# Substitutions in a nanobody against a Rotaria LRR protein

The target is the disease resistance R13L4/SHOC-2-like LRR domain-containing protein from Rotaria.

Target sequence, possibly a single domain: MFFINDVVPHTLSNLQRLHTLSIINTPINKMTEQLGTLQKLESLALDKCSLSQLPNLSGLSKLIRLSLPNNRLSKLEGLIEIRSLSLYKNLFTEIPTLVVPEALGRLDMNFNPVMDMSIVTSFTNLTELRLSETKISFIPPEIHELERLSFLDLAHTQINRIPRTILVMSSLQYLVVQRNAFPQEEIDSIKMELTKQQSKITLLI

Starting nanobody, numbered sequentially rather than by an antibody scheme: DVQLVESGGGLVQPGGSLRLSCAASESIFDFDLIAWYRQGPGEQRELVAVIIDYYRTYYADSVKGRFTISRDNAKNMVYLLMSNLRPEDTAVYYCNRLPYGPWGQGTQVTVSS

Folding the sequences together gives this model.
């Protein structure tokens, strides 16, 4: 869905029954307050909307999917119960704190200057984690406690080793760690361990 | 949720080409991982090719340079273009997405010697 860069306040007021709204390539500064009034929204996408601050979405009690790709966001405040969150290509230096972290099933923060991923262990029902093109240099060993994690993407980061606890996660189906500066000995050791465990993990290295 | 149906298999001579199709029951989108796997007689299912995201693909060493995975979002289709086929490529080919749904019946590719 494309949004015109001028005022459409009547159009937003007529969207009170809307479950899904997508706005692309349109500055929305003039209508951010109205977004918080669309109480039936379950899915909101604001792609290339020139956002530097998230509009107040605390009134969207049914919102479970939020996608804010290609903006200039650096923080989220008081984000409620979200099941799928995409912050692709923004300015985040930290992974946001969520009010109901156990609700989160999918997190995409590819292309953000995030350095510390330790908070992701609080997302106990996470199934998909994308952190490629970040500044992460350390994977917390506790990530193996994420019993539902099936996809982990840390391609082109600053990691140079992988905790062996990850390699034995029965839930993990894809481990994407391409374009990292692993020593060859680490690569060989990872592959040997996956073979020894008869792992079903698909390793992209 | 999303059902994926494989088609386009058949009998081909060595050095030949086939294009396999994976039709989705719903819109496919840029952030779903979609992959082709194959299973030869008496073998385990193995990864052949994967679309990781909008920019990234991956190929198993055994097919690199010969196979090309692609998608057509307008048609809700994912393709595997197989060229320079060898008898070792004989298998049932499957597509799937993450999180994995049930495996389909696949499509048989037979490369006759």
């Amino acid at each position: 869905m494309f949004f015109i860069n001028d005022v459409v306040p009547h159009t937003l007021s007529n969207l009170q029954r809307l479950h899904t709204l997508s706005i692309i390539n349109t500055p929305i500064n003039k209508m951010t307050e109205q977004l918080g009034t669309l109480q039936k929204l379950e899915s909101l996408a604001l792609d290339k909307c020139s956002l530097s601050q998230l509009p107040n979405l605390s009134g969207l009690s049914k919102l479970i999917r939020l996608s804010l790709p290609n903006n200039r966001l650096s923080k989220l405040e008081g984000l409620i119960e979200i099941r799928s969150l995409s912050l692709y290509k923004n300015l985040f230096t930290e992974i946001p704190t969520l009010v109901v972290p156990e609700a989160l099933g999918r997190l995409d923060m590819n292309f953000n200057p995030v350095m510390d991923m330790s908070i992701v262990t609080s997302f106990t029902n996470l199934t998909e984690l994308r952190l490629s093109e970040t500044k992460i240099s350390f994977i917390p060993p506790e990530i193996h406690e994420l019993e539902r994690l099936s996809f982990l993407d840390l391609a082109h980061t600053q990691i140079n080793r992988i905790p062996r606890t990850i390699l034995v996660m029965s839930s993990l189906q894809y481990l994407v760690v391409q374009r990292n500066a692993f020593p060859q000995e680490e690569i060989d050791s990872i592959k040997m361990e996956l073979t020894k465990q008869q792992s079903k993990i698909t390793l992209l290295i | 949720d999303v059902q994926l149906v494989e088609s386009g298999g058949g009998l081909v001579q060595p050095g030949g080409s086939l294009r396999l199709s994976c039709a989705a029951s719903e819109s496919i989108f840029d952030f779903d991982l979609i992959a082709w796997y194959r299973q030869g007689p008496g073998e385990q299912r193995e990864l052949v090719a994967v679309i990781i995201d909008y920019y990234r693909t991956y190929y198993a060493d055994s097919v690199k340079g010969r196979f090309t995975i692609s998608r057509d979002n307008a048609k809700n289709m994912v393709y595997l273009l197989m060229s320079n086929l060898r008898p070792e490529d004989t298998a049932v080919y499957y597509c799937n997405r993450l999180p994995y749904g049930p495996w389909g019946q696949g499509t048989q590719v037979t490369v006759s010697s």

All structures and binding effects here are model predictions, so experiments might show something different.

## Design 1: R56K/Y58P/L98M

R56K/Y58P/L98M gives a predicted loss against the starting nanobody. Originally, binder R56 in CDR2 forms a salt bridge with target D153, while binder Y58 (CDR2) and L98 (CDR3) rest against target L204 and F151, respectively. The variant cannot be placed reliably. Proline removes an aromatic ring and constrains the backbone, making it a plausible cause, but its effect is not isolated.

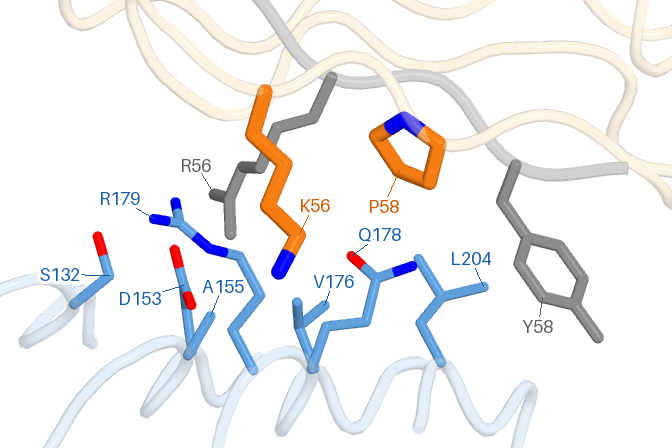
R56K and Y58P near target D153, R179 and L204, with old side chains gray, new ones orange and target residues blue. Only one of the repeated predictions is pictured each time, with dashes for its possible hydrogen bonds; the text counts only contacts that most of the models share.

## Design 2: L33I/Y58L/Y100I

L33I/Y58L/Y100I is strongly disfavored by the calculation. In the starting design, binder L33 in CDR1 lies against target F151 and Y174, and binder Y100 in CDR3 meets target Q173. All three replacements are hydrophobic, yet no dependable pose emerges, suggesting that shape matters too. The starting nanobody remains the current lead.

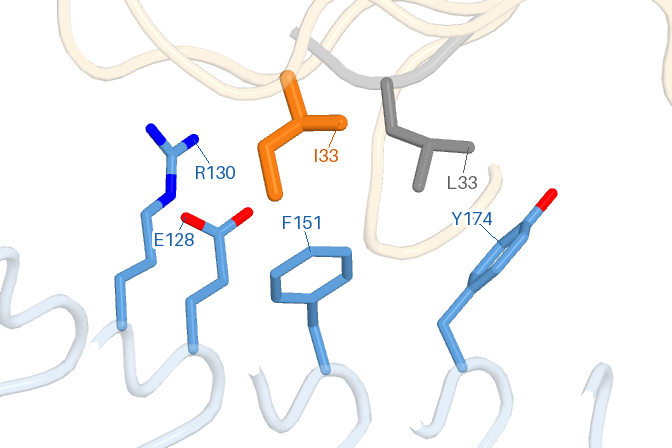
L33I beside target E128, R130, F151 and Y174.

## Design 3: Y100I

Y100I alone brings a large predicted gain and becomes the current lead. Like the tyrosine, the isoleucine sits against target Q173, but the pose shifts and its backbone now hydrogen-bonds to that residue. A smaller side chain may let the loop approach more closely. The loss in design 2 therefore probably involves L33I, Y58L or both.

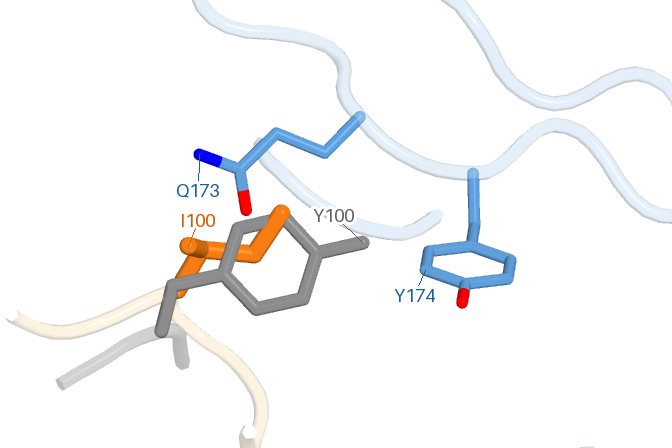
Y100I with target Q173 and Y174.

## Design 4: Y55D

The calculation disfavors Y55D. In CDR2, binder Y55 leans on target Y88, whereas the aspartate hydrogen-bonds to it and forms a salt bridge with target K89. Neighboring binder residues add contacts, but binder I52 leaves target L204. The new polar interactions may not repay the lost packing and the cost of stripping water from a charge.

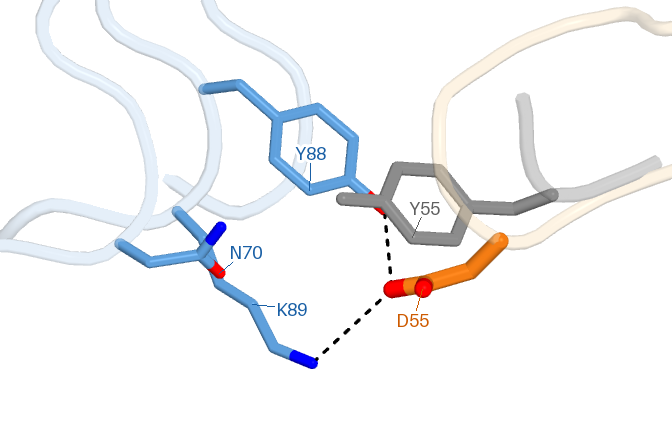
Y55D near target N70, Y88 and K89.

## Design 5: L33F/Y55R/R56N

A large predicted loss follows from L33F/Y55R/R56N. No trustworthy pose results, so only the old contacts offer clues. Asparagine cannot keep binder R56's salt bridge to target D153, phenylalanine may crowd target F151 and Y174, and arginine replaces the ring beside target Y88. Any of these could contribute.

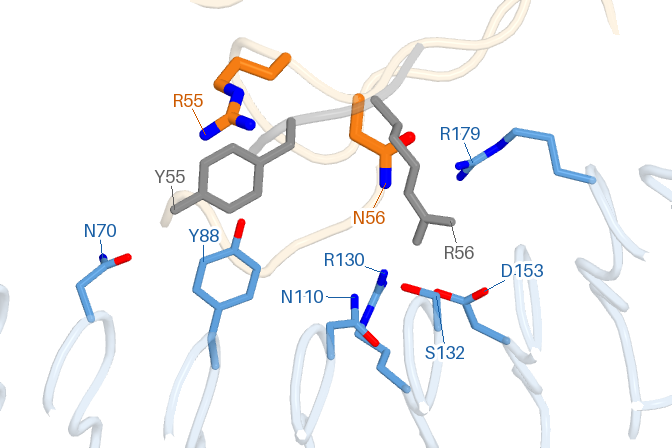
R56N and Y55R laid onto the earlier design's pose, near target Y88, R130, D153 and R179.

## Design 6: L33S/I52L/I100N

L33S/I52L/I100N is favored by the calculation, and all three substitutions pass into the current lead. Binder position 33 trades packing against target F151 and Y174 for a hydrogen bond to target R130. Binder position 52, in CDR2, gives up its backbone bond to that arginine and its contact with target F151, but keeps target L204 and adds V176. Binder N100 hydrogen-bonds to target S150 as well as Q173.

The pose shifts, bringing binder F29 onto target A45 and giving binder D30 a salt bridge to target K48 and a hydrogen bond to target N70. Some close approaches between like charges also disappear. Better polar matching may explain the gain, though no single substitution can take the credit.

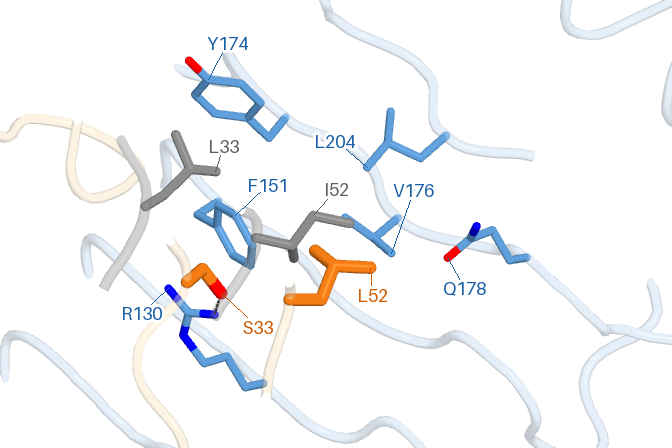
I52L and L33S among target R130, F151, Y174, V176 and L204.

## Design 7: N100D

N100D leaves the prediction essentially unchanged and is not carried forward. The hydrogen bonds to target S150 and Q173 disappear, and the new carboxylate sits near the negatively charged target E128. Both changes look unfavorable, so the contacts do not explain the neutral result.

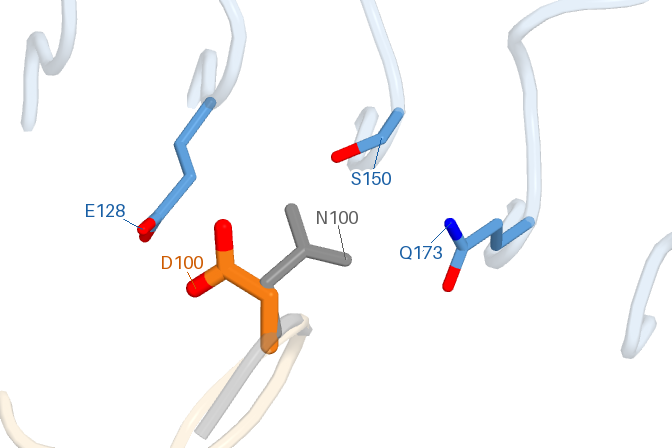
N100D beside target E128, S150 and Q173.

## Design 8: D53L

D53L produces a large predicted loss. Binder D53 in CDR2 lies against target Y88, and with leucine the model finds no convincing placement. Contact with an aromatic ring does not necessarily call for a hydrophobic partner: the aspartate may suit the polar surroundings or support the loop's shape.

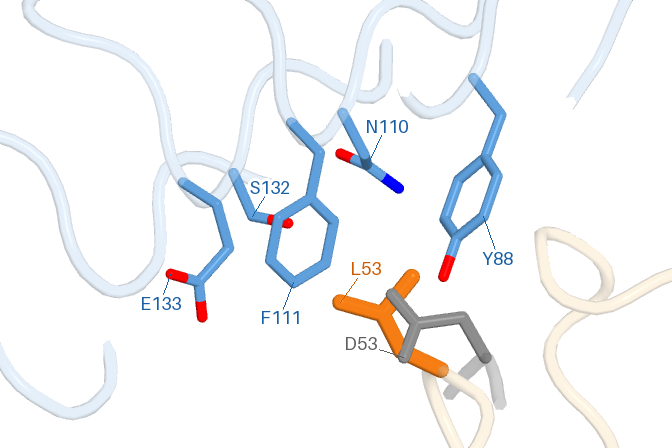
D53L near target Y88, N110, F111 and E133.

## Design 9: Y55D/R56S/N100T

The calculation strongly disfavors Y55D/R56S/N100T. Binder position 55 leaves target Y88 and F111 without finding a stable partner. Binder S56 lacks the arginine's bonds to target S132 and D153, and binder T100 only grazes target Q173 and Y174. In the shifted pose, binder D32 pairs with target R106, but binder D30 loses target K48 and N70. The damage appears to span all three loops.

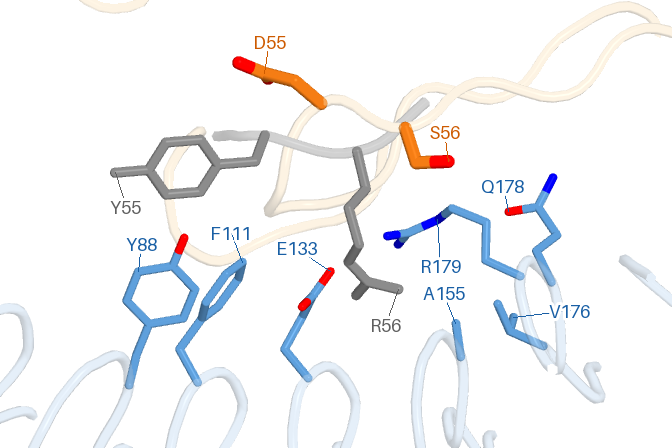
R56S and Y55D with target Y88, F111, Q178 and R179.

## Design 10: P99W

With P99W, the predicted loss is large. Binder P99 in CDR3 nestles against target E128, F151 and Y174, while the tryptophan variant has no reliable pose. The bulky indole probably does not fit this space, and the loop may also miss proline's rigidity.

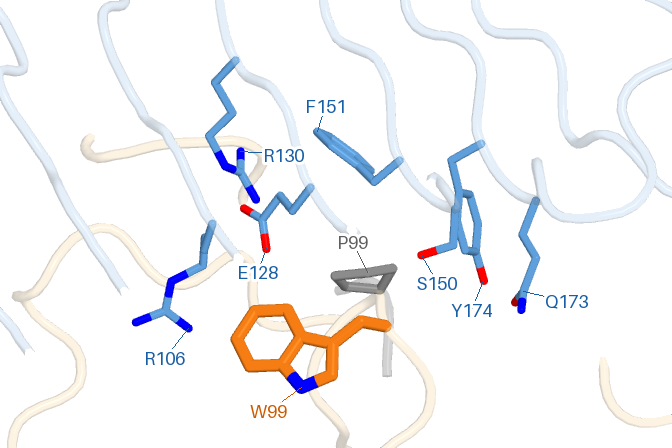
P99W among target E128, R130, F151 and Y174.

## Design 11: F31H/L52W/N100R

F31H/L52W/N100R is heavily disfavored by the calculation. In the current lead, binder F31 in CDR1 fits among target S67, P69, S86, Y88 and R106. Histidine makes that ring more polar, while the other substitutions add bulk near target L204 and Q173. With the variant's placement uncertain, these possible causes cannot be separated.

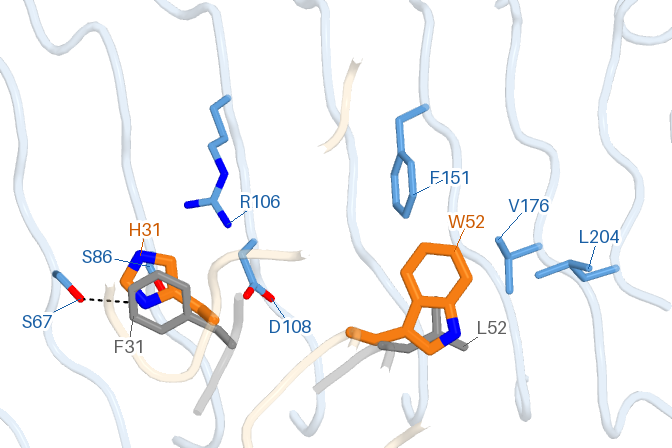
F31H and L52W with target S67, R106, V176 and L204.

## Design 12: V50T/Y58F/N100L

V50T/Y58F/N100L leads to a large predicted loss. Binder position 50 in CDR2 loses its faint contact with target L204. Binder Y58 rests on target Q178 and L204, but phenylalanine merely brushes the glutamine. Binder L100 makes only a backbone hydrogen bond to target Q173, and binder D30 again loses its polar partners. The tyrosine hydroxyl may help seat the ring, although Y58F is not tested alone.

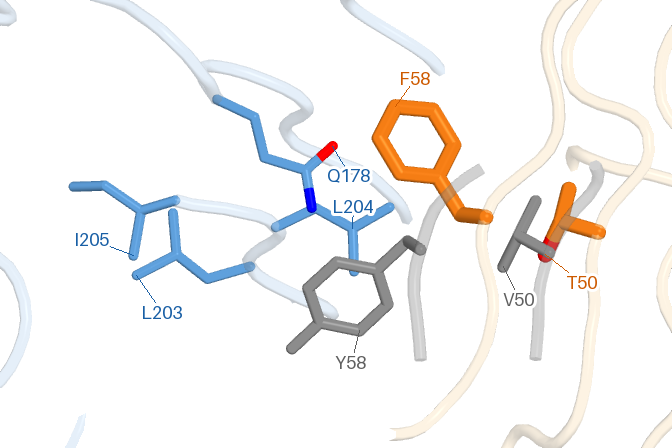
Y58F and V50T near target Q178 and L204.

## Design 13: L52W

On its own, L52W is strongly disfavored by the calculation. Tryptophan touches target V176 and L204 just as leucine does, but the nanobody moves. Binder D30 loses target K48 and N70, and binder F31 slips from target P69 while gaining target S84. The larger ring seems to preserve local packing at the expense of CDR1's fit.

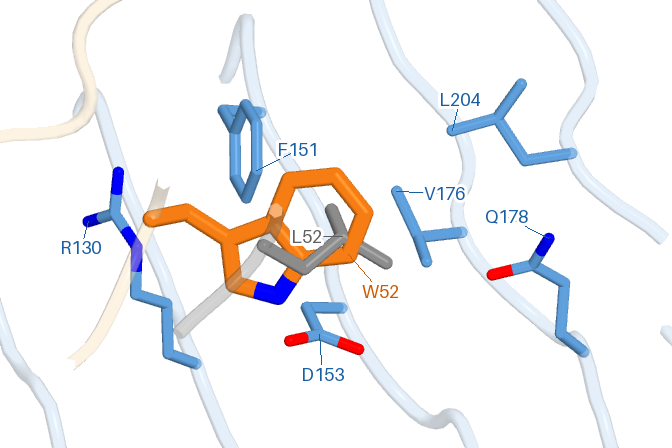
L52W beside target F151, V176 and L204.

## Design 14: V50I/D53V/L98V

The result for V50I/D53V/L98V is a large predicted loss. Binder L98 packs against target F151 and Y174 and bonds through its backbone to target R130; the shorter valine may not reach as well. D53V also echoes the hydrophobic replacement in design 8. No credible pose is available to distinguish these explanations.

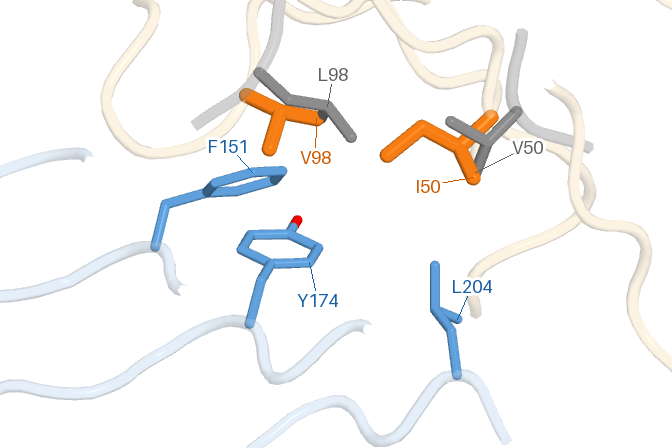
L98V and V50I with target F151, Y174 and L204.

## Design 15: F31T

F31T registers a predicted loss. Threonine stays against target Y88 and hydrogen-bonds to target D108 and, through its backbone, to target R106. However, the ring's contacts with target S67, P69 and S86 vanish, as do binder D30's bonds to target K48 and N70. As in design 4, added hydrogen bonds apparently fail to replace aromatic packing.

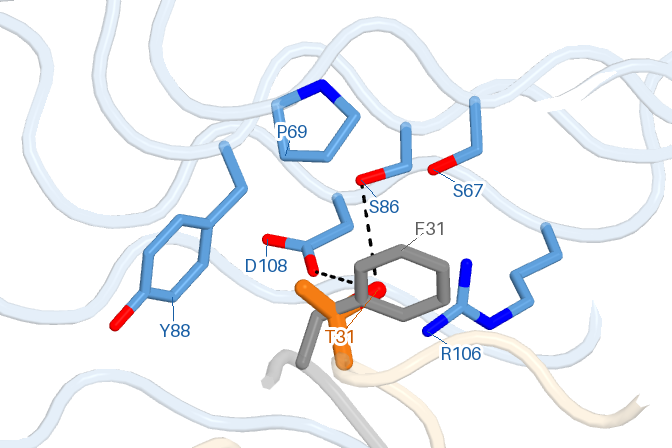
F31T among target S67, P69, Y88, R106 and D108.

## Design 16: F31H/V50Y/P99W

The calculation heavily disfavors F31H/V50Y/P99W. The substitutions alter the well-packed binder F31 and P99 and add bulk near target L204, leaving no well-defined pose. P99W alone causes a large loss in design 10, so this result says little about the other two.

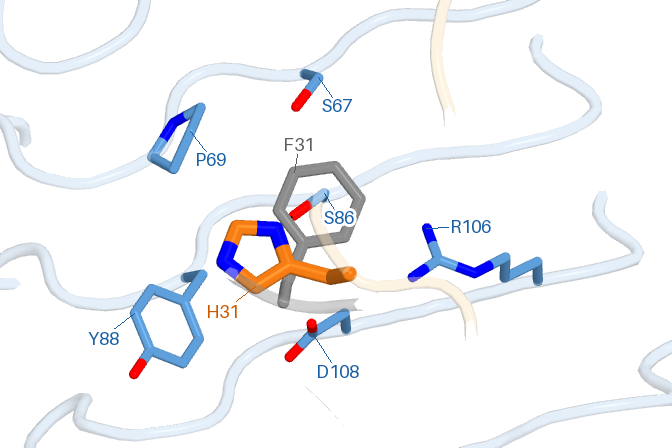
F31H near target S67, P69, S86, Y88 and R106.

## Design 17: Y58I

Y58I yields a large predicted loss. Isoleucine keeps the contact with target L204 but not with target Q178. The pose shifts and, despite some new CDR1 packing, binder D30 separates from target K48 and N70. The tyrosine may orient the nanobody by spanning both of its partners, consistent with the losses in every design that replaces it.

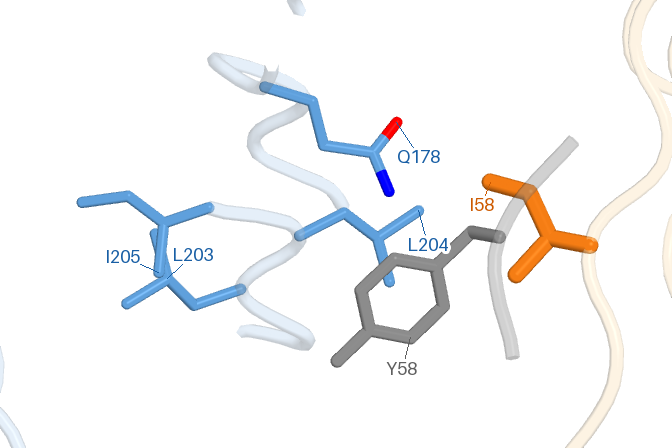
Y58I beside target Q178 and L204.

## The final design

Design 6 is the best overall, a large predicted gain over the start with a confidently modelled interface. It carries L33S/I52L/Y100N, having reached asparagine at position 100 by way of isoleucine.

Final sequence: DVQLVESGGGLVQPGGSLRLSCAASESIFDFDSIAWYRQGPGEQRELVAVILDYYRTYYADSVKGRFTISRDNAKNMVYLLMSNLRPEDTAVYYCNRLPNGPWGQGTQVTVSS

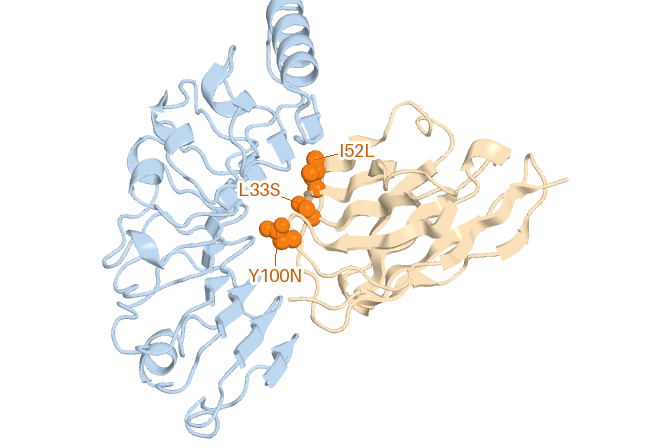
The whole final complex, with the target pale blue, the binder pale orange and side chains that differ from the start as orange spheres.

## What this target wants from a binder

The predictions favor aromatic side chains at binder positions 31 and 55, around target Y88, and tyrosine at binder position 58, across target Q178 and L204. They favor moderately sized nonpolar residues on the hydrophobic strand surface: binder L52 against target V176 and L204, and binder L98 and P99 against target F151 and Y174.

Polar partners complete the modelled interface. Binder S33 bonds to target R130, binder R56 to target D153, and the binder's framework Y37 to target Y174, although none is tested alone. Binder D30 is never substituted, but its bonds to target K48 and N70 disappear in several disfavored designs. Binder position 100 seems more tolerant: isoleucine is favored over tyrosine, and asparagine and aspartate fare alike.

The predictions argue against tryptophan at binder positions 52 and 99, a hydrophobic replacement for binder D53, and trading well-packed rings for small polar groups, even when those groups make new hydrogen bonds.